# Mutations in a nanobody against a Thiorhodovibrio response regulator

The target is a Thiorhodovibrio response regulator with a CheY-like receiver domain and a winged-helix DNA-binding domain.

Target sequence, possibly a single domain: MHILIVDDDPLAAELSAAILQAAGYQTLVAEQALDALEQLEANPDLDVVVSDMHMPLMNGIEFFAEVRERGYPCRFILLTGDAPEELQTQQPGLDACLLKDFSLEHSLPRLVAELTASRHEA

Starting nanobody, numbered sequentially along the chain: QVQLVESGGGLVQAGASLRLSCAASGSEAFLLVGVMGWYRQAPGKQRELVAAISQLNGSTNYADSVKGRFTISRDRAKNMVYLQMNSLKPEDTAVYYCNFSLDFGGQRLDSWGQGTQVTVSS

The two are predicted to dock like this:
């Protein structure tokens, strides 16, 4: 199972990758939404997307809308520096929205585990 | 969470050298990408930056008052950051604090050590 990390800030992308790799997940990184869409097309094993909210050209919400319009069924987690509950309320189709702070080292891998656990129960 | 513990402070005479150490622990992922630094605060004065080092690429920055006398360095394997202080002056007398910082999704994350006293007698 692979997780696609989408963040135009290479330090933030590397941090998210390190957090998930420490929890045992394999990760791929895209530095912009268009590269991320190419990776989703090329890699059917990408079941989870973790995307930053604030990106140039196509932000995380616009990217989410494009992912769903193209019919990708992946879990979509949005990372934001501000007001994740408000953002989740405005975008109820997101699987989750998490705050970019120290808690992410625990909240992100826990959430990924929760979102993917139902895939093993069929 | 990043936790920081300073050591190596003490009383020395003007012209002497001293080496401060900062042991960092907690969030290994955050420690890979953040900025470690030394700040100091003299009695009745505001806390000021002394030196900083990027954990990702090793770039350093120094206050003008310490350039050529102080050197910041790191041991990434041990999660240690050091401040070598040469040619100490009475005006270097202060509590020295280790700091971790990271700009992450538009948020400033900080952690501070407890501080170590450096006293330079004339």

All structures and binding effects are computed rather than measured, and may be mistaken.

## Candidate 1: F30I and F104D

In the starting nanobody, F30 in CDR1 rests against target L15 and F102, while F104 in CDR3 contacts target A12, L15, K100 and L104. The predicted verdict on F30I with F104D is greatly reduced binding.

No reliable pose emerges, and the starting design remains the current lead. Placing aspartate among mostly nonpolar side chains is probably costly, although the loss of the ring at position 30 may also contribute.

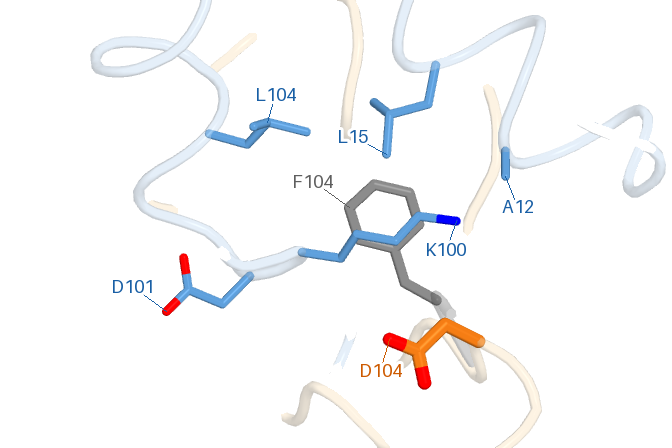
F104D is overlaid on the earlier pose, with the old side chain in gray, the new one in orange, and target A12, L15, K100, D101 and L104 in blue. Here and below, any dashes link polar atoms that lie close in one sampled model; some don't hold up in repeat predictions, and the text doesn't count them.

## Candidate 2: F100V and G105Y

In CDR3, F100 lies against target F102, and G105 grazes target G81 and K100. With F100V and G105Y, engagement likely remains steady, and neither is kept.

Binder V100 has no lasting contact, whereas Y105 hydrogen-bonds to target D9 and K100 and packs against A12 and K100. The pose shifts, trading other contacts as well, so gains and losses may cancel.

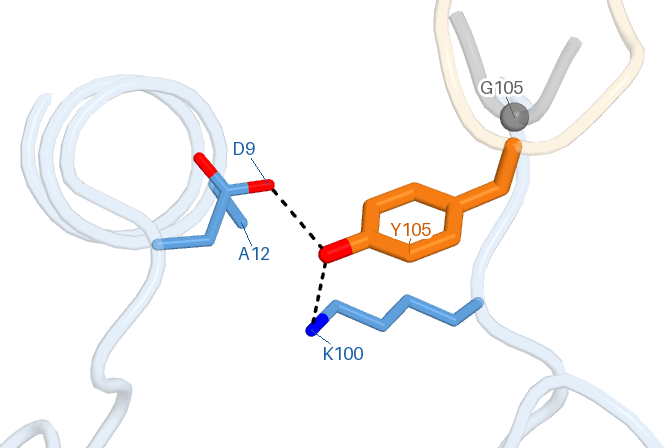
G105Y is shown near target D9, A12 and K100, with the old binder overlaid on the new pose.

## Candidate 3: V33I, L56K, Q107H and L109M

Binder V33 in CDR1 touches target E14 and L15, and L56 in CDR2 touches target L11. In CDR3, Q107 hydrogen-bonds to the backbone of target G81, and L109 meets target D101 and F102. This candidate is predicted to bind less well than the current lead and is dropped.

Binder I33 adds target L11, K56 exchanges L11 for a salt bridge with target E14, and H107 and M109 keep their predecessors' partners. These contacts do not readily explain the decline.

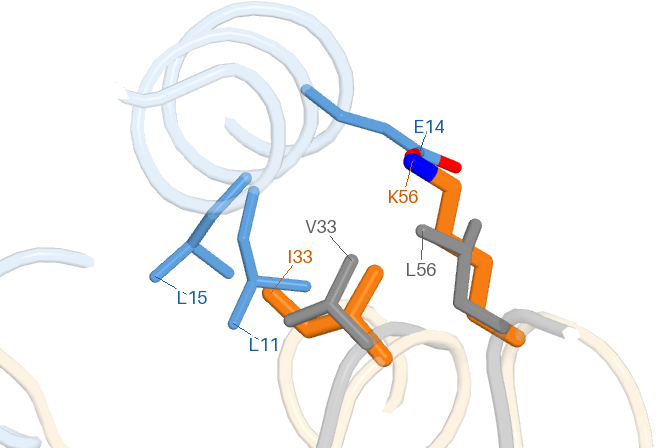
V33I and L56K are shown with target L11, E14 and L15.

## Candidate 4: A29L and L56F

Binder A29 in CDR1 sits against target A18 and I19, and binder L56 against target L11. The computed verdict is essentially unchanged binding, so the current lead stands.

Both larger residues keep the same partners, while binder S27 loses its hydrogen bond to target E105. The added bulk appears to offer no net benefit.

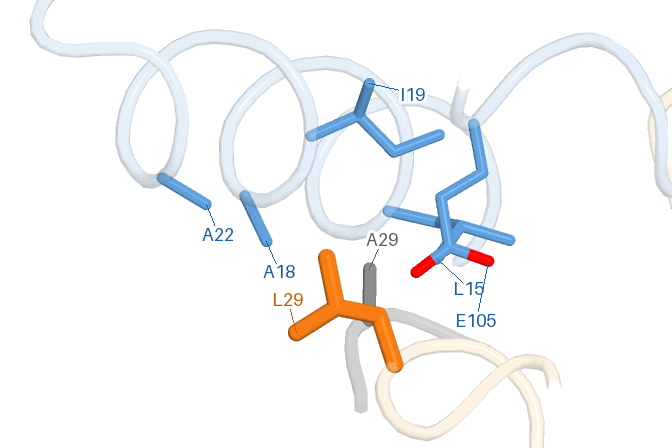
A29L is shown with target L15, A18, I19, A22 and E105.

## Candidate 5: F30W, F100Y, L102Y and G105T

Binder F30 contacts target L15 and F102, and binder F100 shares the latter. In CDR3, L102 only brushes target L15, as G105 does target G81 and K100. Engagement likely fades sharply, and the mutations are discarded.

The candidate has no dependable pose. Enlarging four residues may crowd the interface, but none can be singled out.

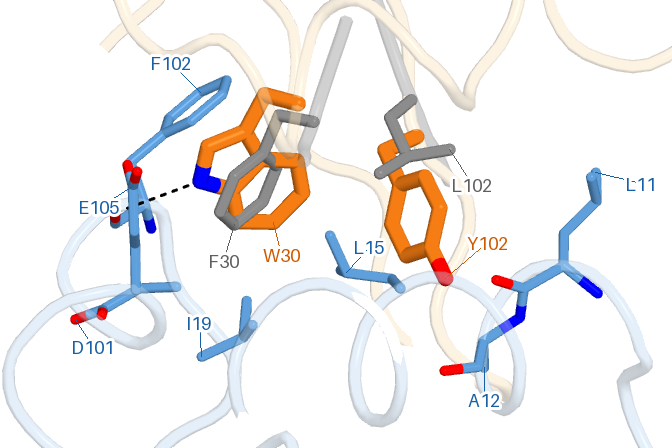
F30W and L102Y are shown among target residues including L11, L15, F102 and E105.

## Candidate 6: S111I

Binder S111 in CDR3 makes only glancing contact with target F102. The S111I variant is predicted to be a far better binder and becomes the current lead.

I111 itself has no persistent target contact, but the pose shifts. Binder F30 gains target E105, and binder L102 gains target L11 and F102. Binder F100, Q107 and L109 lose contacts with target F102, G81 and D101, respectively. The benefit seems indirect, perhaps arising through the conformation of CDR3.

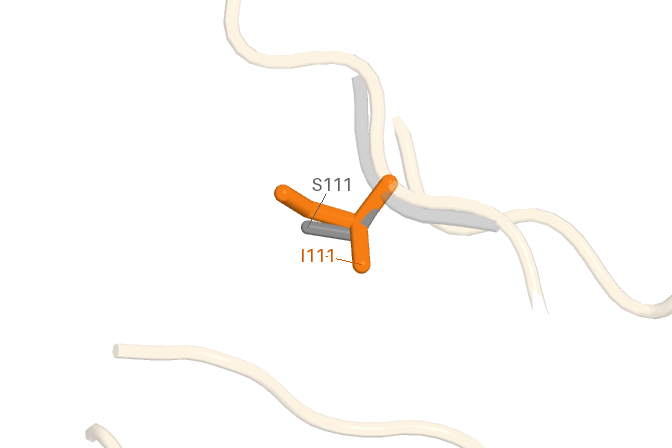
S111I is shown with the old binder overlaid on the new pose and no target residue near enough to draw.

## Candidate 7: V33L

Binder V33 now nestles against target L11, E14 and L15. The predicted verdict on V33L is much weaker binding, so valine stays.

No credible pose is found. Leucine is longer and branches farther from the backbone, which may fit poorly against this target helix.

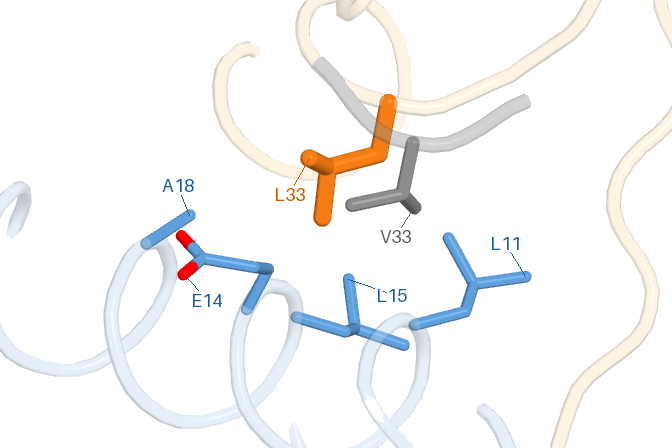
V33L is shown with target L11, E14, L15 and A18.

## Candidate 8: V33D and F104Y

Binder V33 touches target L11, E14 and L15, while binder F104 now spans target A12, L15, K100, D101, F102 and L104. With V33D and F104Y, engagement likely falls steeply, and the current lead is retained.

The complex cannot be modelled confidently. Aspartate beside target E14 and two leucines is a plausible cause, although the two mutations are not separated here.

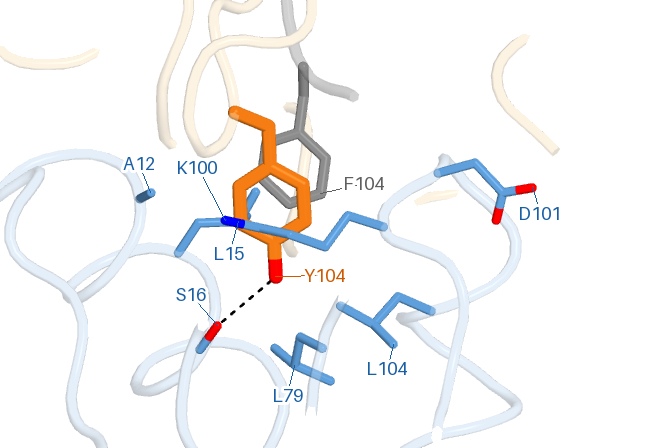
F104Y is shown among target residues including A12, L15, K100 and L104.

## Candidate 9: E28D, V33L, D103G and F104V

Binder E28 in CDR1 and D103 in CDR3 skim target A22 and L11, respectively, while binder V33 and F104 make the contacts just described. This candidate is expected to bind far worse than the current lead and is set aside.

Its pose is unresolved. V33L is already damaging alone and may suffice, so the cost of the other mutations is unknown.

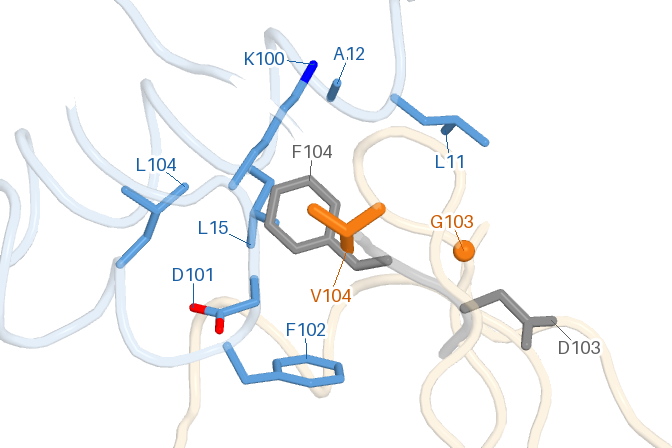
F104V and D103G are shown among target residues including L11, L15, K100 and F102.

## Candidate 10: Q107S

Binder Q107 now lies against target D101 and F102 and hydrogen-bonds to the latter's backbone. The computed verdict on Q107S is roughly unchanged binding, and glutamine stays.

Serine keeps only the packing with target F102, suggesting that the hydrogen bond contributes little.

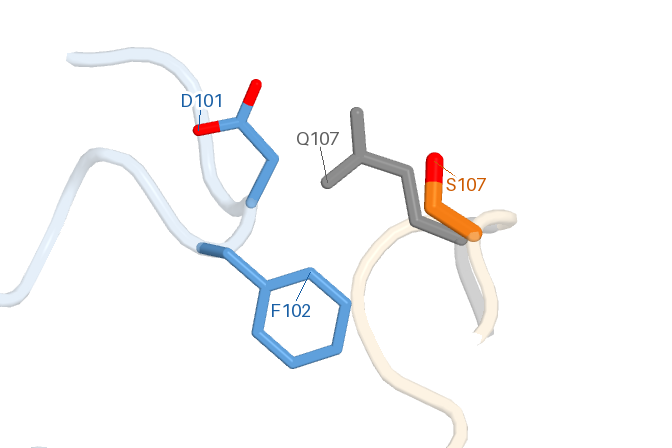
Q107S is shown with target D101 and F102.

## Candidate 11: A29G, F30D, L56V and L109I

Binder A29 contacts target A18 and I19, and F30 contacts target L15, F102 and E105. Binder L56 meets target L11 and E14, and L109 meets target F102. Engagement likely weakens greatly, and the set is rejected.

No trustworthy pose results. Several nonpolar contacts are trimmed at once, and binder D30 would bring a negative charge near target E105; either could be responsible.

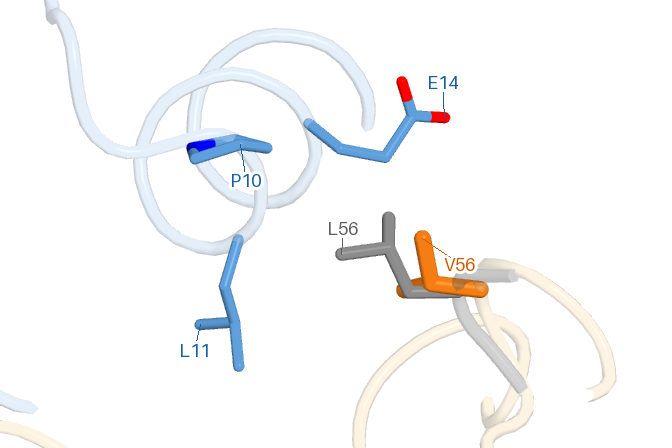
L56V is overlaid on the earlier pose beside target P10, L11 and E14.

## Candidate 12: L32R and L109I

Binder L32 in CDR1 scarcely reaches target A18, and binder L109 leans on target F102. The variant is predicted to bind better than the current lead and replaces it.

Binder R32 forms a salt bridge with target E14, packs against A18 and hydrogen-bonds to Q21. Binder I109 simply keeps target F102. Arginine's long, positively charged side chain suits this partly acidic helix surface and is the likelier contributor, though it is not tested alone.

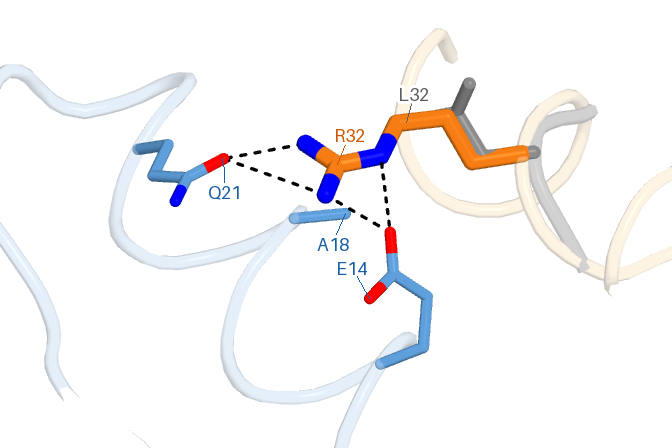
L32R is shown with target E14, A18 and Q21.

## Candidate 13: S27F

Binder S27 in CDR1 hydrogen-bonds to target E105. The predicted verdict on S27F is severely reduced binding, so serine is retained.

There is no convincing pose. Phenylalanine cannot make the hydroxyl's hydrogen bond, and its ring may be too bulky here.

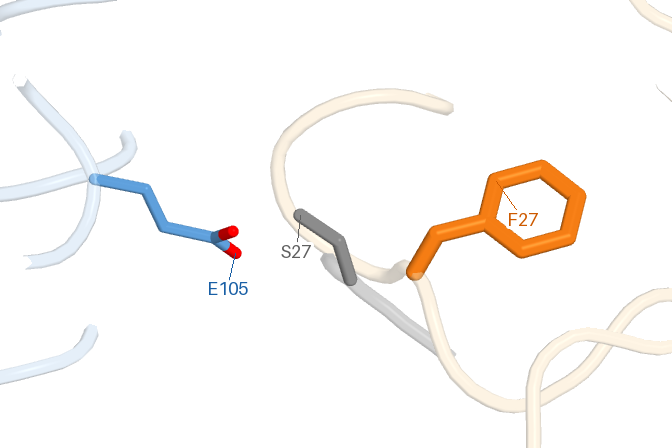
S27F is overlaid on the earlier pose beside target E105.

## Candidate 14: V35I, F104Y, I109L and I111S

Binder V35 in CDR1 and I111 have no stable target contacts. Binder F104 contacts target A12, L15, K100, D101, F102 and L104, and I109 touches target F102. Engagement likely intensifies, and this candidate becomes the current lead, restoring the starting residues at 109 and 111.

Binder Y104 and L109 keep the same partners, while I35 and S111 make no steady contact. Binder V33 picks up target L11, and Q107 loses target D101. These small changes do not identify the source of the gain. Tyrosine is evidently tolerated at 104 in this setting, which points toward V33D as the problem in candidate 8.

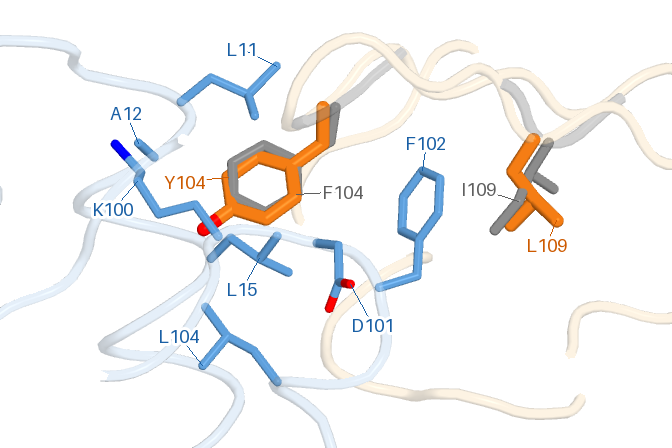
F104Y and I109L are shown among target residues including A12, L15, K100, F102 and L104.

## Candidate 15: F30W and L56F

Binder F30 rests on target L15, F102 and E105, and binder L56 on target P10, L11 and E14. The variant is modelled as a worse binder than the current lead and is not adopted.

Both replacements keep their partners, and W30 adds a hydrogen bond to target E105, but binder L102 loses target L11. The larger rings may disturb neighboring packing by more than the new bond repays.

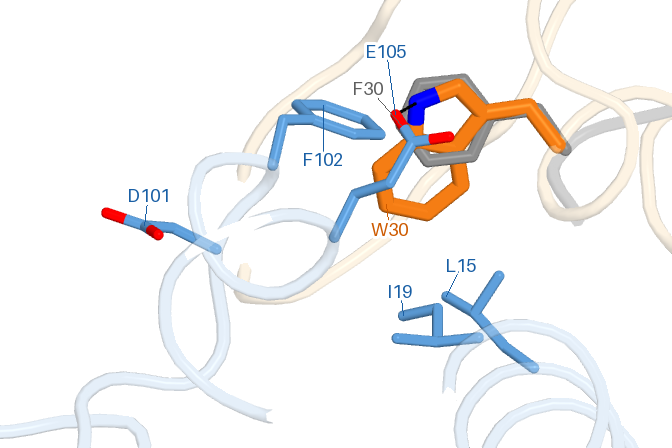
F30W is shown with target L15, I19, D101, F102 and E105.

## Candidate 16: Y104K and G105V

Binder Y104 contacts target A12, L15, K100, D101, F102 and L104, while binder G105 lightly touches target K100. The computed verdict is a large loss of binding, and the current lead is unchanged.

No pose is assigned with confidence. Lysine removes the ring and may repel target K100, while valine may restrict a loop shape that glycine permits.

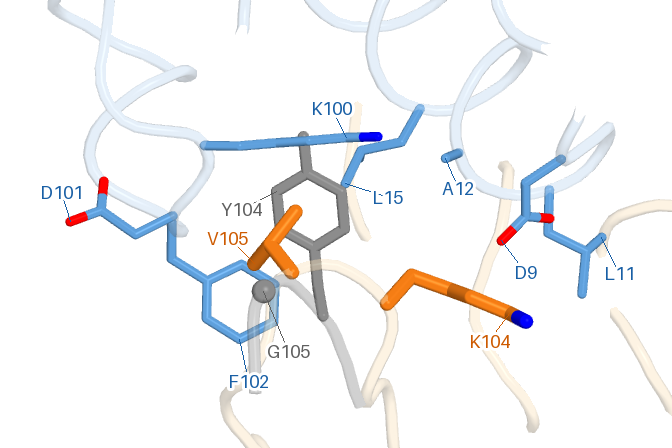
Y104K and G105V are shown among target residues including D9, A12, L15 and K100.

## The final design and what the target favors

The best design is candidate 14, which is predicted to bind far better than the start, with a confidently modelled interface. Its net mutations are L32R, V35I and F104Y.

Final sequence: QVQLVESGGGLVQAGASLRLSCAASGSEAFLRVGIMGWYRQAPGKQRELVAAISQLNGSTNYADSVKGRFTISRDRAKNMVYLQMNSLKPEDTAVYYCNFSLDYGGQRLDSWGQGTQVTVSS

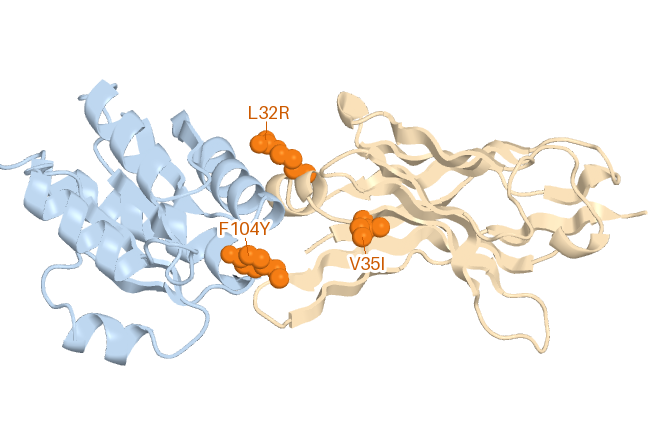
The final complex is shown with the target in pale blue, the binder in pale orange and side chains that differ from the start as orange spheres.

The predictions favor a largely nonpolar surface covering the target helix around L11, L15 and A18, together with target F102. Aromatic residues appear central: phenylalanine at binder position 30, and tyrosine or phenylalanine at 104. Binder A29, V33, L56, L102 and L109 complete the packing. Polar contacts come from binder S27, facing target E105, and R32, reaching target E14 and Q21. Binder position 107 tolerates serine, and position 111 can matter without steady contact, although isoleucine there proves dispensable.

The predictions disfavor leucine at binder position 33 and phenylalanine at 27, each tested alone. Charged residues at 30, 33 or 104 and tryptophan at 30 also look best avoided, though that evidence comes only from combined mutations. An added hydrogen bond or salt bridge does not by itself ensure better predicted binding.